Designing a nanobody against a YdhG-like domain-containing protein

The target is a YdhG-like domain-containing protein from the Terrabacteria group. Its sequence, which may cover just one domain, is: MEVDDYISSYPGEIQEILQEVRRRIHEAVPGAGEKTSYRIPTFTLDGKYFVYMAAWKKHLSVYPVPAGMEQELAPYLAAKGTLRFMFDKPIPYELIAEVAKRLAGNRR

The site lies across several strands and their neighbouring loops, with a helix contributing as well. It mixes aromatic side chains with positively charged ones.

The binder is a nanobody (VHH), and its starting sequence is: QVQLVESGGGLVRTGGSLRLSCAASGSDLLFLTFKWYRQAPGLQREWIATIEINAPPKYASSVEGRFTGSRENEETVYLYLNNLEPEDTAVYYCEVIQQRSGRTYWGQGTQVTVSS

Structure prediction before any mutation:
Amino acid sequence: MEVDDYISSYPGEIQEILQEVRRRIHEAVPGAGEKTSYRIPTFTLDGKYFVYMAAWKKHLSVYPVPAGMEQELAPYLAAKGTLRFMFDKPIPYELIAEVAKRLAGNRR
Amino acid sequence: QVQLVESGGGLVRTGGSLRLSCAASGSDLLFLTFKWYRQAPGLQREWIATIEINAPPKYASSVEGRFTGSRENEETVYLYLNNLEPEDTAVYYCEVIQQRSGRTYWGQGTQVTVSS
């Protein structure tokens, strides 16, 4: 519910991106839950947060940065602990799903 | 830790405009709350704006309608100062609150001077 409200507040093109990232995270991490934390979508596994996403004016951010993917993620590193994906560039949904899978695996 | 750099201050005439910026660097820059304050000579520091992640900015009544805050990303905010008056002359400070730790950090300030 809260994540639905968050996504619906954005323009349709951005809603489509957010919904696809959301879908890919659930596909990559069976059993993941959702909530809003710090006013942004938050994904949980076994009651623990493992990945966040947030839309900004020109980009999507994903937090945190998982260890062990440094080469693949280098083009998207922004601030420490932040992955940034520009809306005017192709969104690497498969890579984001792998990020989520890695972060969820660190919880197990 | 977190370092803040304010910029964009200067001398402008009455009715003029400036854009201030506050850029954070360091560690643990997720989930920051930014606030703007100002302090005129001989007066106490005055809160003027709060900029949260994914929420409308809030303003002090003294600047509402003339000042506009915006947030570009996790670590950078702007404050647009419009229709400036001599009483807006002050050092403008940025404060950051790390939501995860509750720690706060301050910049050194940027001077805004409004001449008649």

Residues are numbered sequentially along each chain, not by an antibody scheme. All structures and binding outcomes here are computed predictions, and experiments might show something different.

At the start, the binder's CDR1 loop sets L30 against target Y63, and F31 against target Y38, I40 and Y52. CDR2 reaches target Y6, Y10, R39 and W56, while CDR3 rests on target Y38. In the binder's framework, R71 lies against target W56, E74 hydrogen-bonds to target W56, S61 and Y63, and both E74 and E75 form salt bridges with target R84. Each candidate is made from the running best and compared with it.

The first candidate changes N to Y at position 54, in CDR2. The asparagine touches target Y6 and hydrogen-bonds to target Y10 and the backbone of target R39. If this edit is engineered into the binder, the target is predicted to find it a looser partner. No reliable bound structure emerges, so it is only an inference that a bulky ring cannot replace the amide's close polar contacts. The starting design stays.

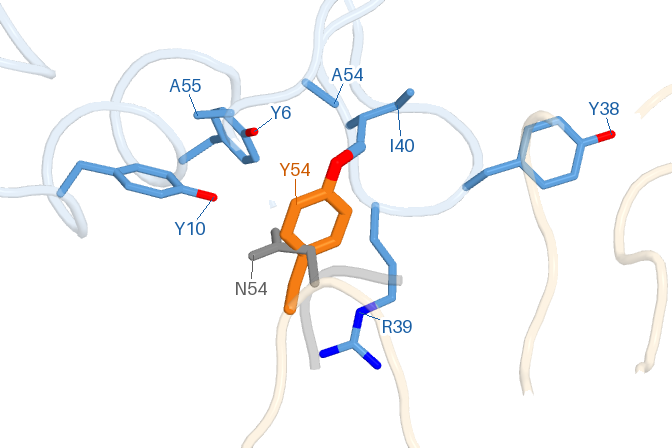
N to Y at position 54, with the old side chain in gray, the new one in orange, and target residues including Y6, Y10 and R39 in blue. The close-ups each come from a single predicted structure, whose polar contacts are dashed; only those that persist from model to model count as bonds in the text.

The next candidate combines D to M at position 28, in CDR1, with A to H at position 55, in CDR2. The aspartate has no lasting contact, and the alanine touches target R39. With these edits, the design is likely a better binder than the running best, by prediction. The methionine reaches target G81, and the histidine stays against target R39. Binder L30 gains target I40 and Y52, and binder E74 bonds to target H59, though binder F31 loses target I40. A more hydrophobic CDR1 may settle better here, but this comparison cannot separate the edits. Both are carried forward.

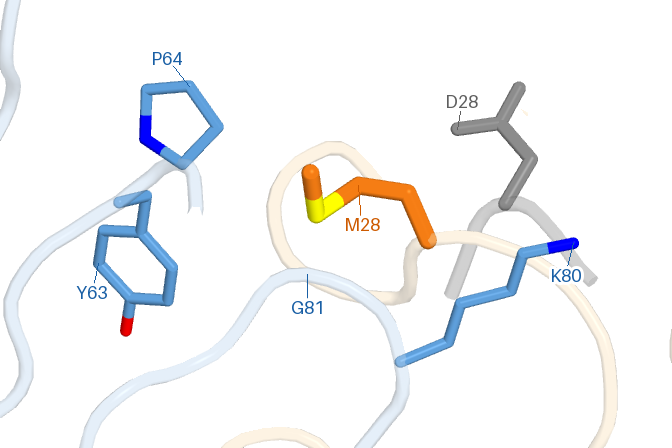
D to M at position 28, near target Y63, P64, K80 and G81.

In CDR1, L to Y at position 30 replaces a leucine that lies against target I40, Y52 and Y63. Predicted binding after this edit is about the same. The tyrosine keeps target Y63 and trades the others for target G81, while binder E74 loses its bond to target H59. The new contact may offset the losses, and the leucine stays.

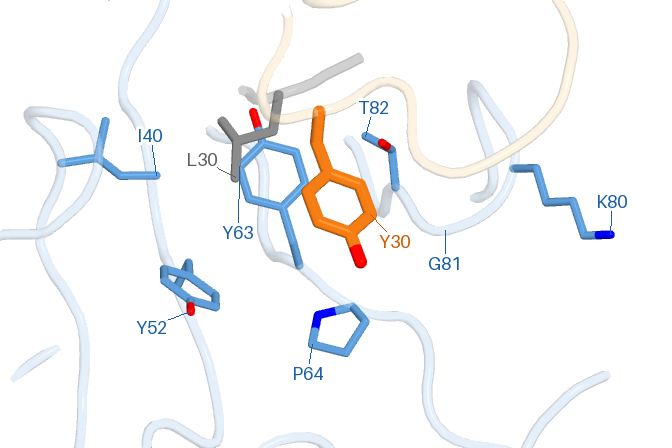
L to Y at position 30, among target I40, Y52, Y63 and G81.

A CDR2 candidate pairs N to I at position 54 with H to D at position 55. The asparagine engages target Y6, Y10 and R39, and the histidine leans on that same arginine. With both edits built in, the target is expected to find the binder a far looser partner. The complex cannot be modelled with confidence. Isoleucine has no side-chain hydrogen bonds to offer, which is a plausible cause, but the aspartate may also contribute. Neither edit is kept.

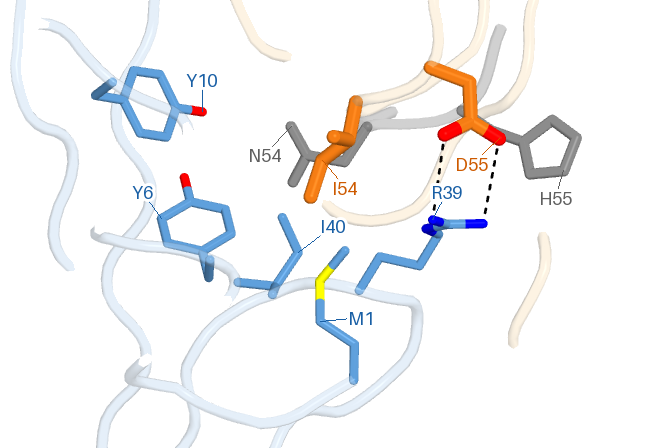
N to I at position 54 and H to D at position 55, near target Y6, Y10 and R39.

In CDR3, Q to P at position 99 replaces a glutamine resting on target Y38. This edit leaves the binder's predicted affinity on par with the running best. Proline still meets that tyrosine, suggesting that the contact does not need an amide. Binder H55 gains a hydrogen bond to target R39, while binder L30 and E74 lose target Y52 and H59, respectively. The edit is not adopted.

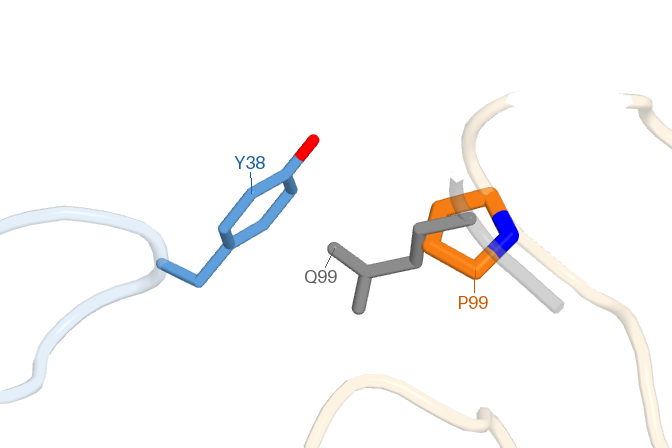
Q to P at position 99, beside target Y38.

Another candidate combines L to W at position 29 with L to Y at position 30. The first leucine only grazes target A79, while the second contacts target I40, Y52 and Y63. Computed binding after these edits is weaker. Neither new ring holds a contact. Binder E75 meets target A79 but loses its salt bridge to target R84, and binder E74 loses target H59. Since the tyrosine alone is tolerated, the tryptophan or the crowding of adjacent rings probably causes the loss. Both leucines stay.

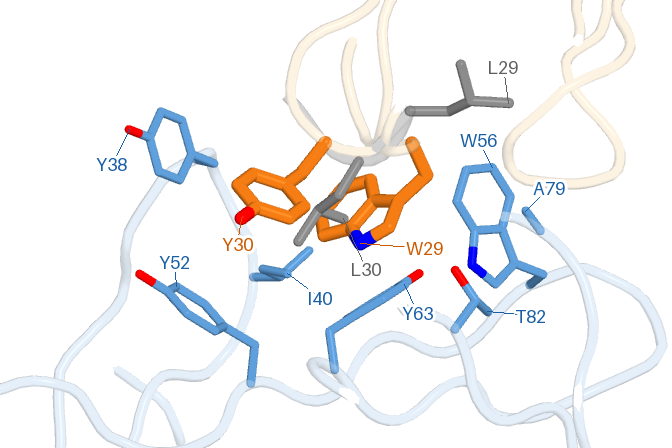
L to W at position 29 and L to Y at position 30, near target I40, Y52, Y63 and A79.

Next come F to Y at position 31, in CDR1, and Q to K at position 99. The phenylalanine touches target Y38 and Y52, and the glutamine touches target Y38. If both edits are made, the target is predicted to find the binder a looser partner. The new residues keep those contacts, but binder L30 loses target Y52, binder N54 loses its bond to target Y10, and binder E72 loses a salt bridge to target K57. The added hydroxyl or positive charge may shift how the binder sits. Both edits are dropped.

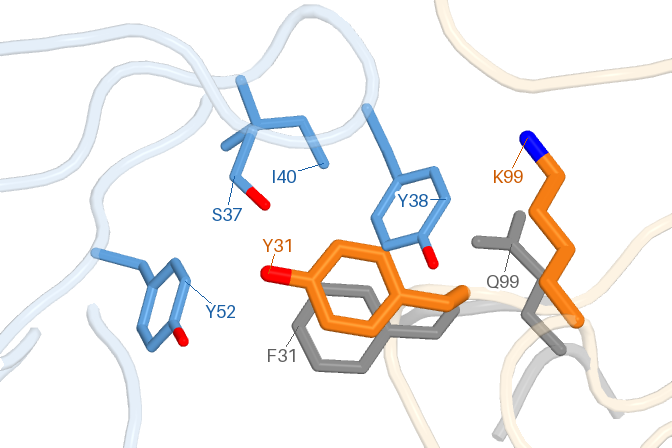
F to Y at position 31 and Q to K at position 99, with target S37, Y38, I40 and Y52.

In CDR2, I to Y at position 53 replaces an isoleucine touching target I40 and W56. This edit is predicted to make a better binder than the running best. The tyrosine keeps those contacts, extends to target Y6, R39 and A54, and hydrogen-bonds to target Y6, Y10 and the backbone of target A55. Binder F31 regains target I40, although binder N54 loses its hydrogen bonds and binder E74 loses target H59. A ring tipped with a hydroxyl seems to suit a pocket offering both hydrophobic surface and polar partners. This candidate becomes the running best.

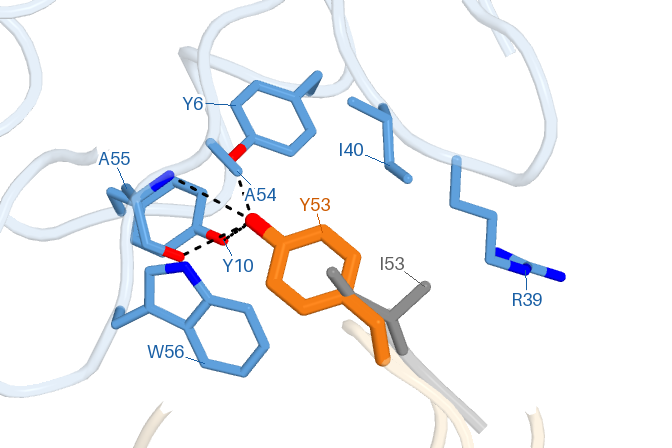
I to Y at position 53, among target Y6, Y10, I40, A55 and W56.

In CDR1, S to R at position 27 replaces a serine with no regular partner on the target. Modelled binding after this edit is about the same. The arginine finds no partner either. Binder N54 regains target Y6, Y10 and R39, while binder E75 loses its salt bridge to target R84, and these shifts may cancel. The serine stays.

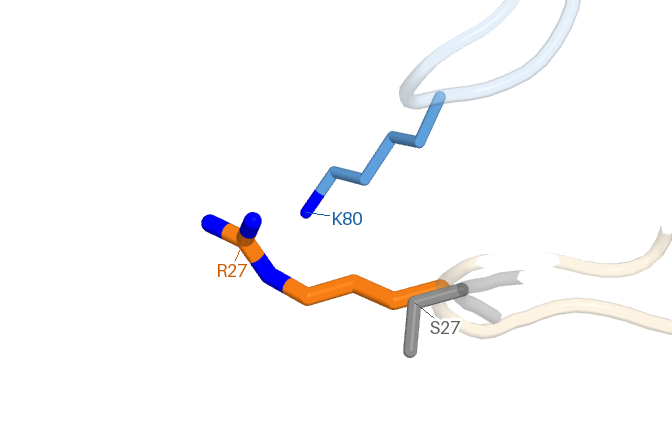
S to R at position 27, near target K80.

In CDR3, R to Y at position 100 replaces an arginine that lies against target Y38 and hydrogen-bonds to target Y52. With this edit, the target is expected to find the binder an essentially unchanged partner. The tyrosine only brushes target Y38, and binder L30 picks up target W56. The arginine's contacts therefore seem modest in value or readily offset. The edit is not kept.

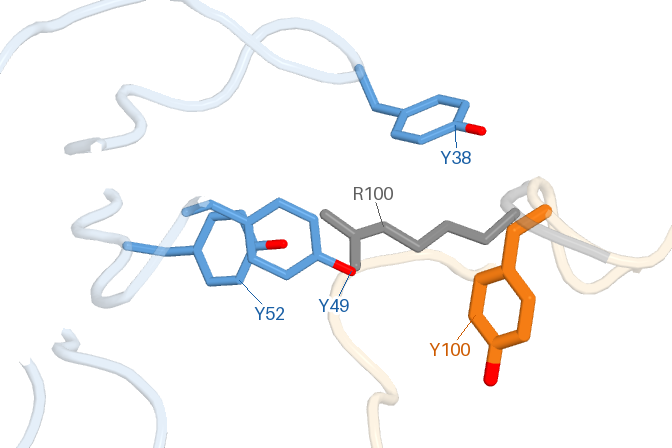
R to Y at position 100, with target Y38, Y49 and Y52.

The next candidate joins F to L at position 31 with Y to M at position 53. The phenylalanine contacts target Y38, I40 and Y52, and the tyrosine occupies its pocket, bonded to target Y6, Y10 and A55. Together these edits give a predicted poorer binder than the running best. The leucine holds no steady contact, and the methionine keeps only target I40 and W56. Binder E52 and H55 gain polar contacts with target R39, apparently too little to make up for the missing rings. The loss cannot be assigned to either edit here, and both are dropped.

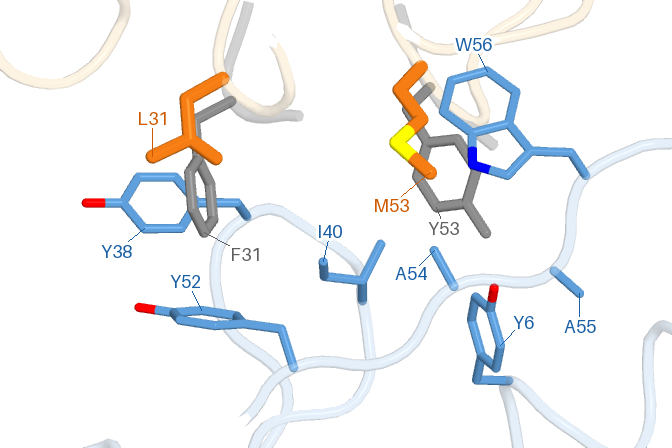
F to L at position 31 and Y to M at position 53, near target Y38, I40, Y52 and W56.

Y to W at position 53 exchanges the same hydrogen-bonded tyrosine for another aromatic residue. Predicted binding after this edit is far weaker. Tryptophan contacts target R39, I40, A54 and W56 but makes none of the tyrosine's hydrogen bonds. Binder R100 loses its bond to target Y52, while binder H55 gains one to target R39. Aromatic bulk alone appears insufficient, and the wider ring may fit poorly. The tyrosine stays.

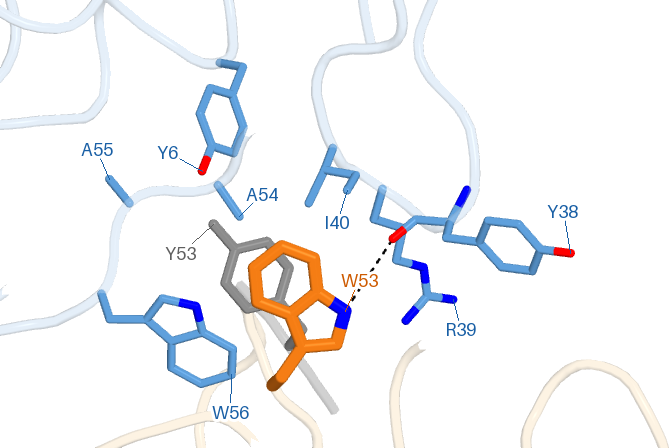
Y to W at position 53, among target R39, I40, A54 and W56.

Another candidate combines Y to I at position 53 with Q to L at position 98, in CDR3. The tyrosine spans the pocket from target W56 to Y6, while the glutamine has no lasting contact. If these edits are introduced, the target is predicted to find the binder a looser partner. The isoleucine touches just target I40 and W56, and the leucine finds no partner. Binder N54 recovers its hydrogen bonds, but binder F31 loses target I40. Given the earlier gain from tyrosine, its removal is the likely cause. Neither edit is kept.

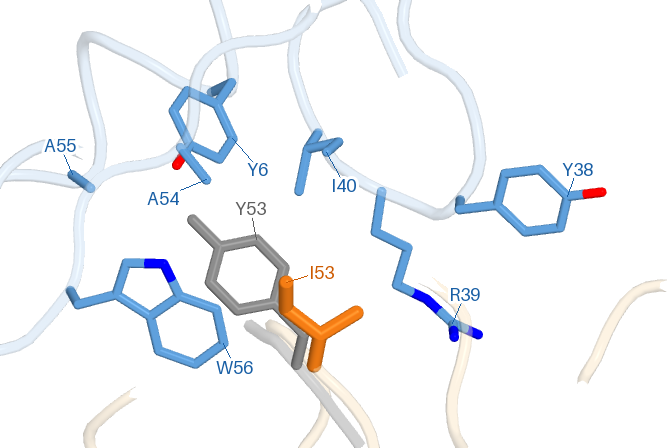
Y to I at position 53, with target Y6, I40 and W56.

Y to V at position 53 puts a short, branched side chain in place of the tyrosine bonded to target Y6, Y10 and A55. The computed result is a far poorer binder than the running best. Valine only skims target R39, I40 and W56, probably leaving much of the pocket empty. Binder E52 pairs with target R39 and binder N54 bonds to target Y10, evidently without compensating. The edit is dropped.

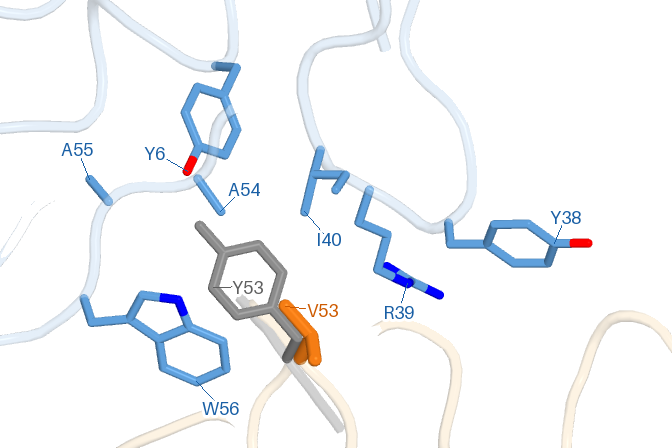
Y to V at position 53, near target R39, I40 and W56.

Y to M at position 53, now on its own, replaces that pocket tyrosine with a flexible side chain. Modelled binding after this edit is weaker. Methionine touches target I40 and W56, binder E52 forms a salt bridge with target R39, and binder N54 regains its hydrogen bonds. Like isoleucine, methionine seems to cover the hydrophobic part of the pocket without replacing the hydroxyl's bonds. The running best is unchanged.

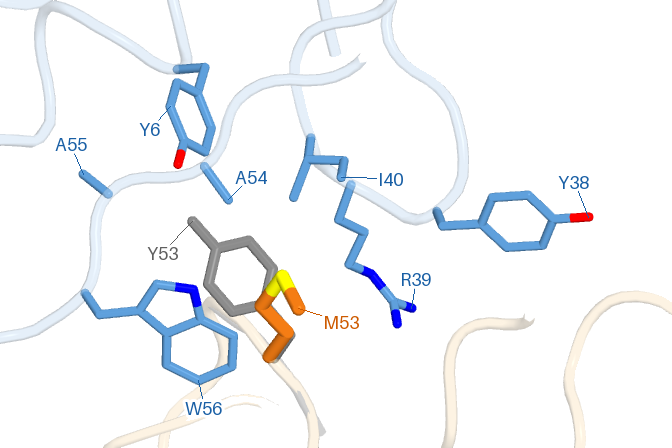
Y to M at position 53, among target Y6, I40, A55 and W56.

Q to I at position 99 replaces a glutamine that rests on target Y38 and also hydrogen-bonds to it through the binder's backbone. With this edit in place, the target is expected to find the binder much the same partner. Isoleucine keeps the packing without the hydrogen bond, again suggesting a tolerant position. The glutamine stays.

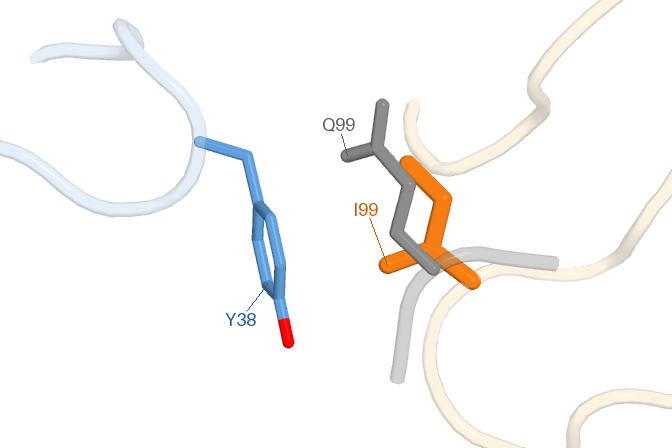
Q to I at position 99, beside target Y38.

L to Y at position 29 replaces the CDR1 leucine that grazes target A79. This candidate is predicted to bind on par with the running best. The tyrosine makes an equally faint contact with target K80, so the position probably lies at the rim of the interface. The edit is not adopted.

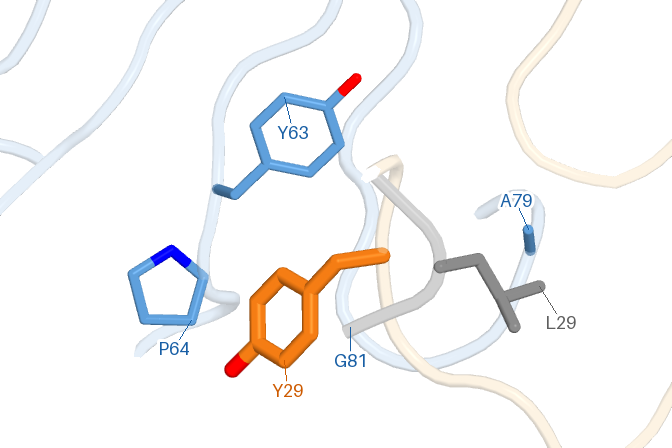
L to Y at position 29, near target Y63, P64, A79 and G81.

L to M at position 30 replaces the leucine lying against target I40, Y52 and Y63. Predicted binding after this edit is far stronger. Methionine touches the same residues. Binder F31 gains target S37 and binder N54 regains target Y6 and Y10, while binder Y53 loses target A54. An unbranched, flexible chain may fit this patch more closely and let its neighbours settle, though the contacts alone do not explain so large a gain. The edit is carried forward.

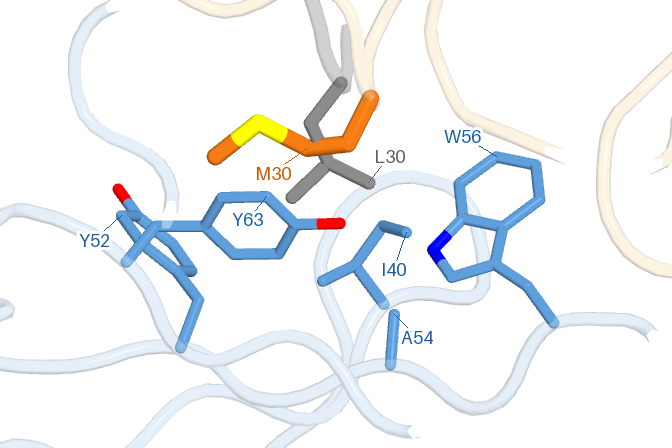
L to M at position 30, among target I40, Y52, W56 and Y63.

M to D at position 28 restores the starting residue in place of a methionine that now touches target Y52. If this edit is made, the target is predicted to find the binder a far looser partner. The aspartate holds no contact. Binder M30, F31 and N54 lose target Y52, S37 and Y6, respectively, although binder E52 pairs with target R39. This isolates the value of methionine over aspartate in this design, perhaps because it supports hydrophobic packing across CDR1 where a short, charged side chain cannot. The methionine stays.

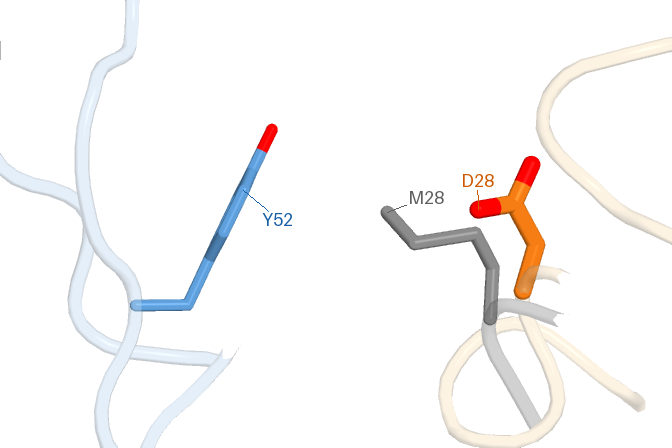
M to D at position 28, beside target Y52.

The overall best design carries D to M at position 28, L to M at position 30, I to Y at position 53 and A to H at position 55. It is predicted to bind far better than the starting design, and its interface is modelled with confidence.

Its sequence is: QVQLVESGGGLVRTGGSLRLSCAASGSMLMFLTFKWYRQAPGLQREWIATIEYNHPPKYASSVEGRFTGSRENEETVYLYLNNLEPEDTAVYYCEVIQQRSGRTYWGQGTQVTVSS

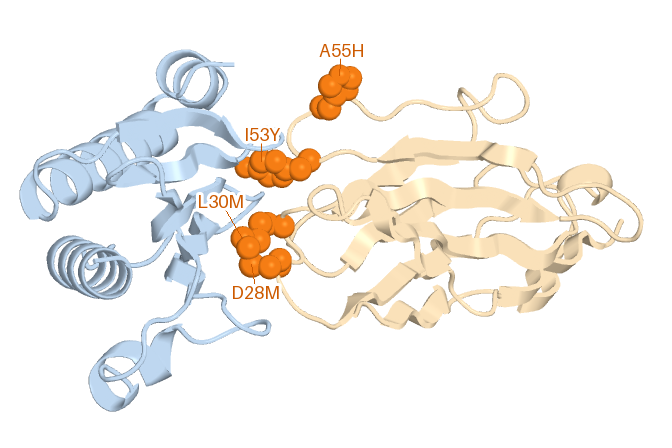
The whole final complex, with the target in pale blue, the binder in pale orange and the side chains that differ from the start as orange spheres.

The predictions favor tyrosine at binder position 53, with its ring against target I40 and W56 and hydrogen bonds to target Y6, Y10 and the A55 backbone. Isoleucine and methionine fare worse there, and valine and tryptophan far worse. Beside it, they favor keeping the small, polar N54 of the binder, since both candidates that replace it lose a reliable bound structure. Binder H55 rests on target R39, but its own contribution is never isolated.

In CDR1, the predictions favor flexible hydrophobic side chains, with binder M28 and M30 covering the patch formed by target I40, Y52 and Y63. Binder F31 is worth retaining, although it is only ever changed alongside another edit. The binder's acidic framework residues E72, E74 and E75 complement target K57 and R84, but no edit tests them. Binder positions 27, 29, 99 and 100 accept the single edits tried with little predicted effect. The things to avoid, on these predictions, are aspartate at binder position 28, large rings at both 29 and 30, and side chains at 53 or 54 that give up the hydrogen bonds to the target's helix and backbone.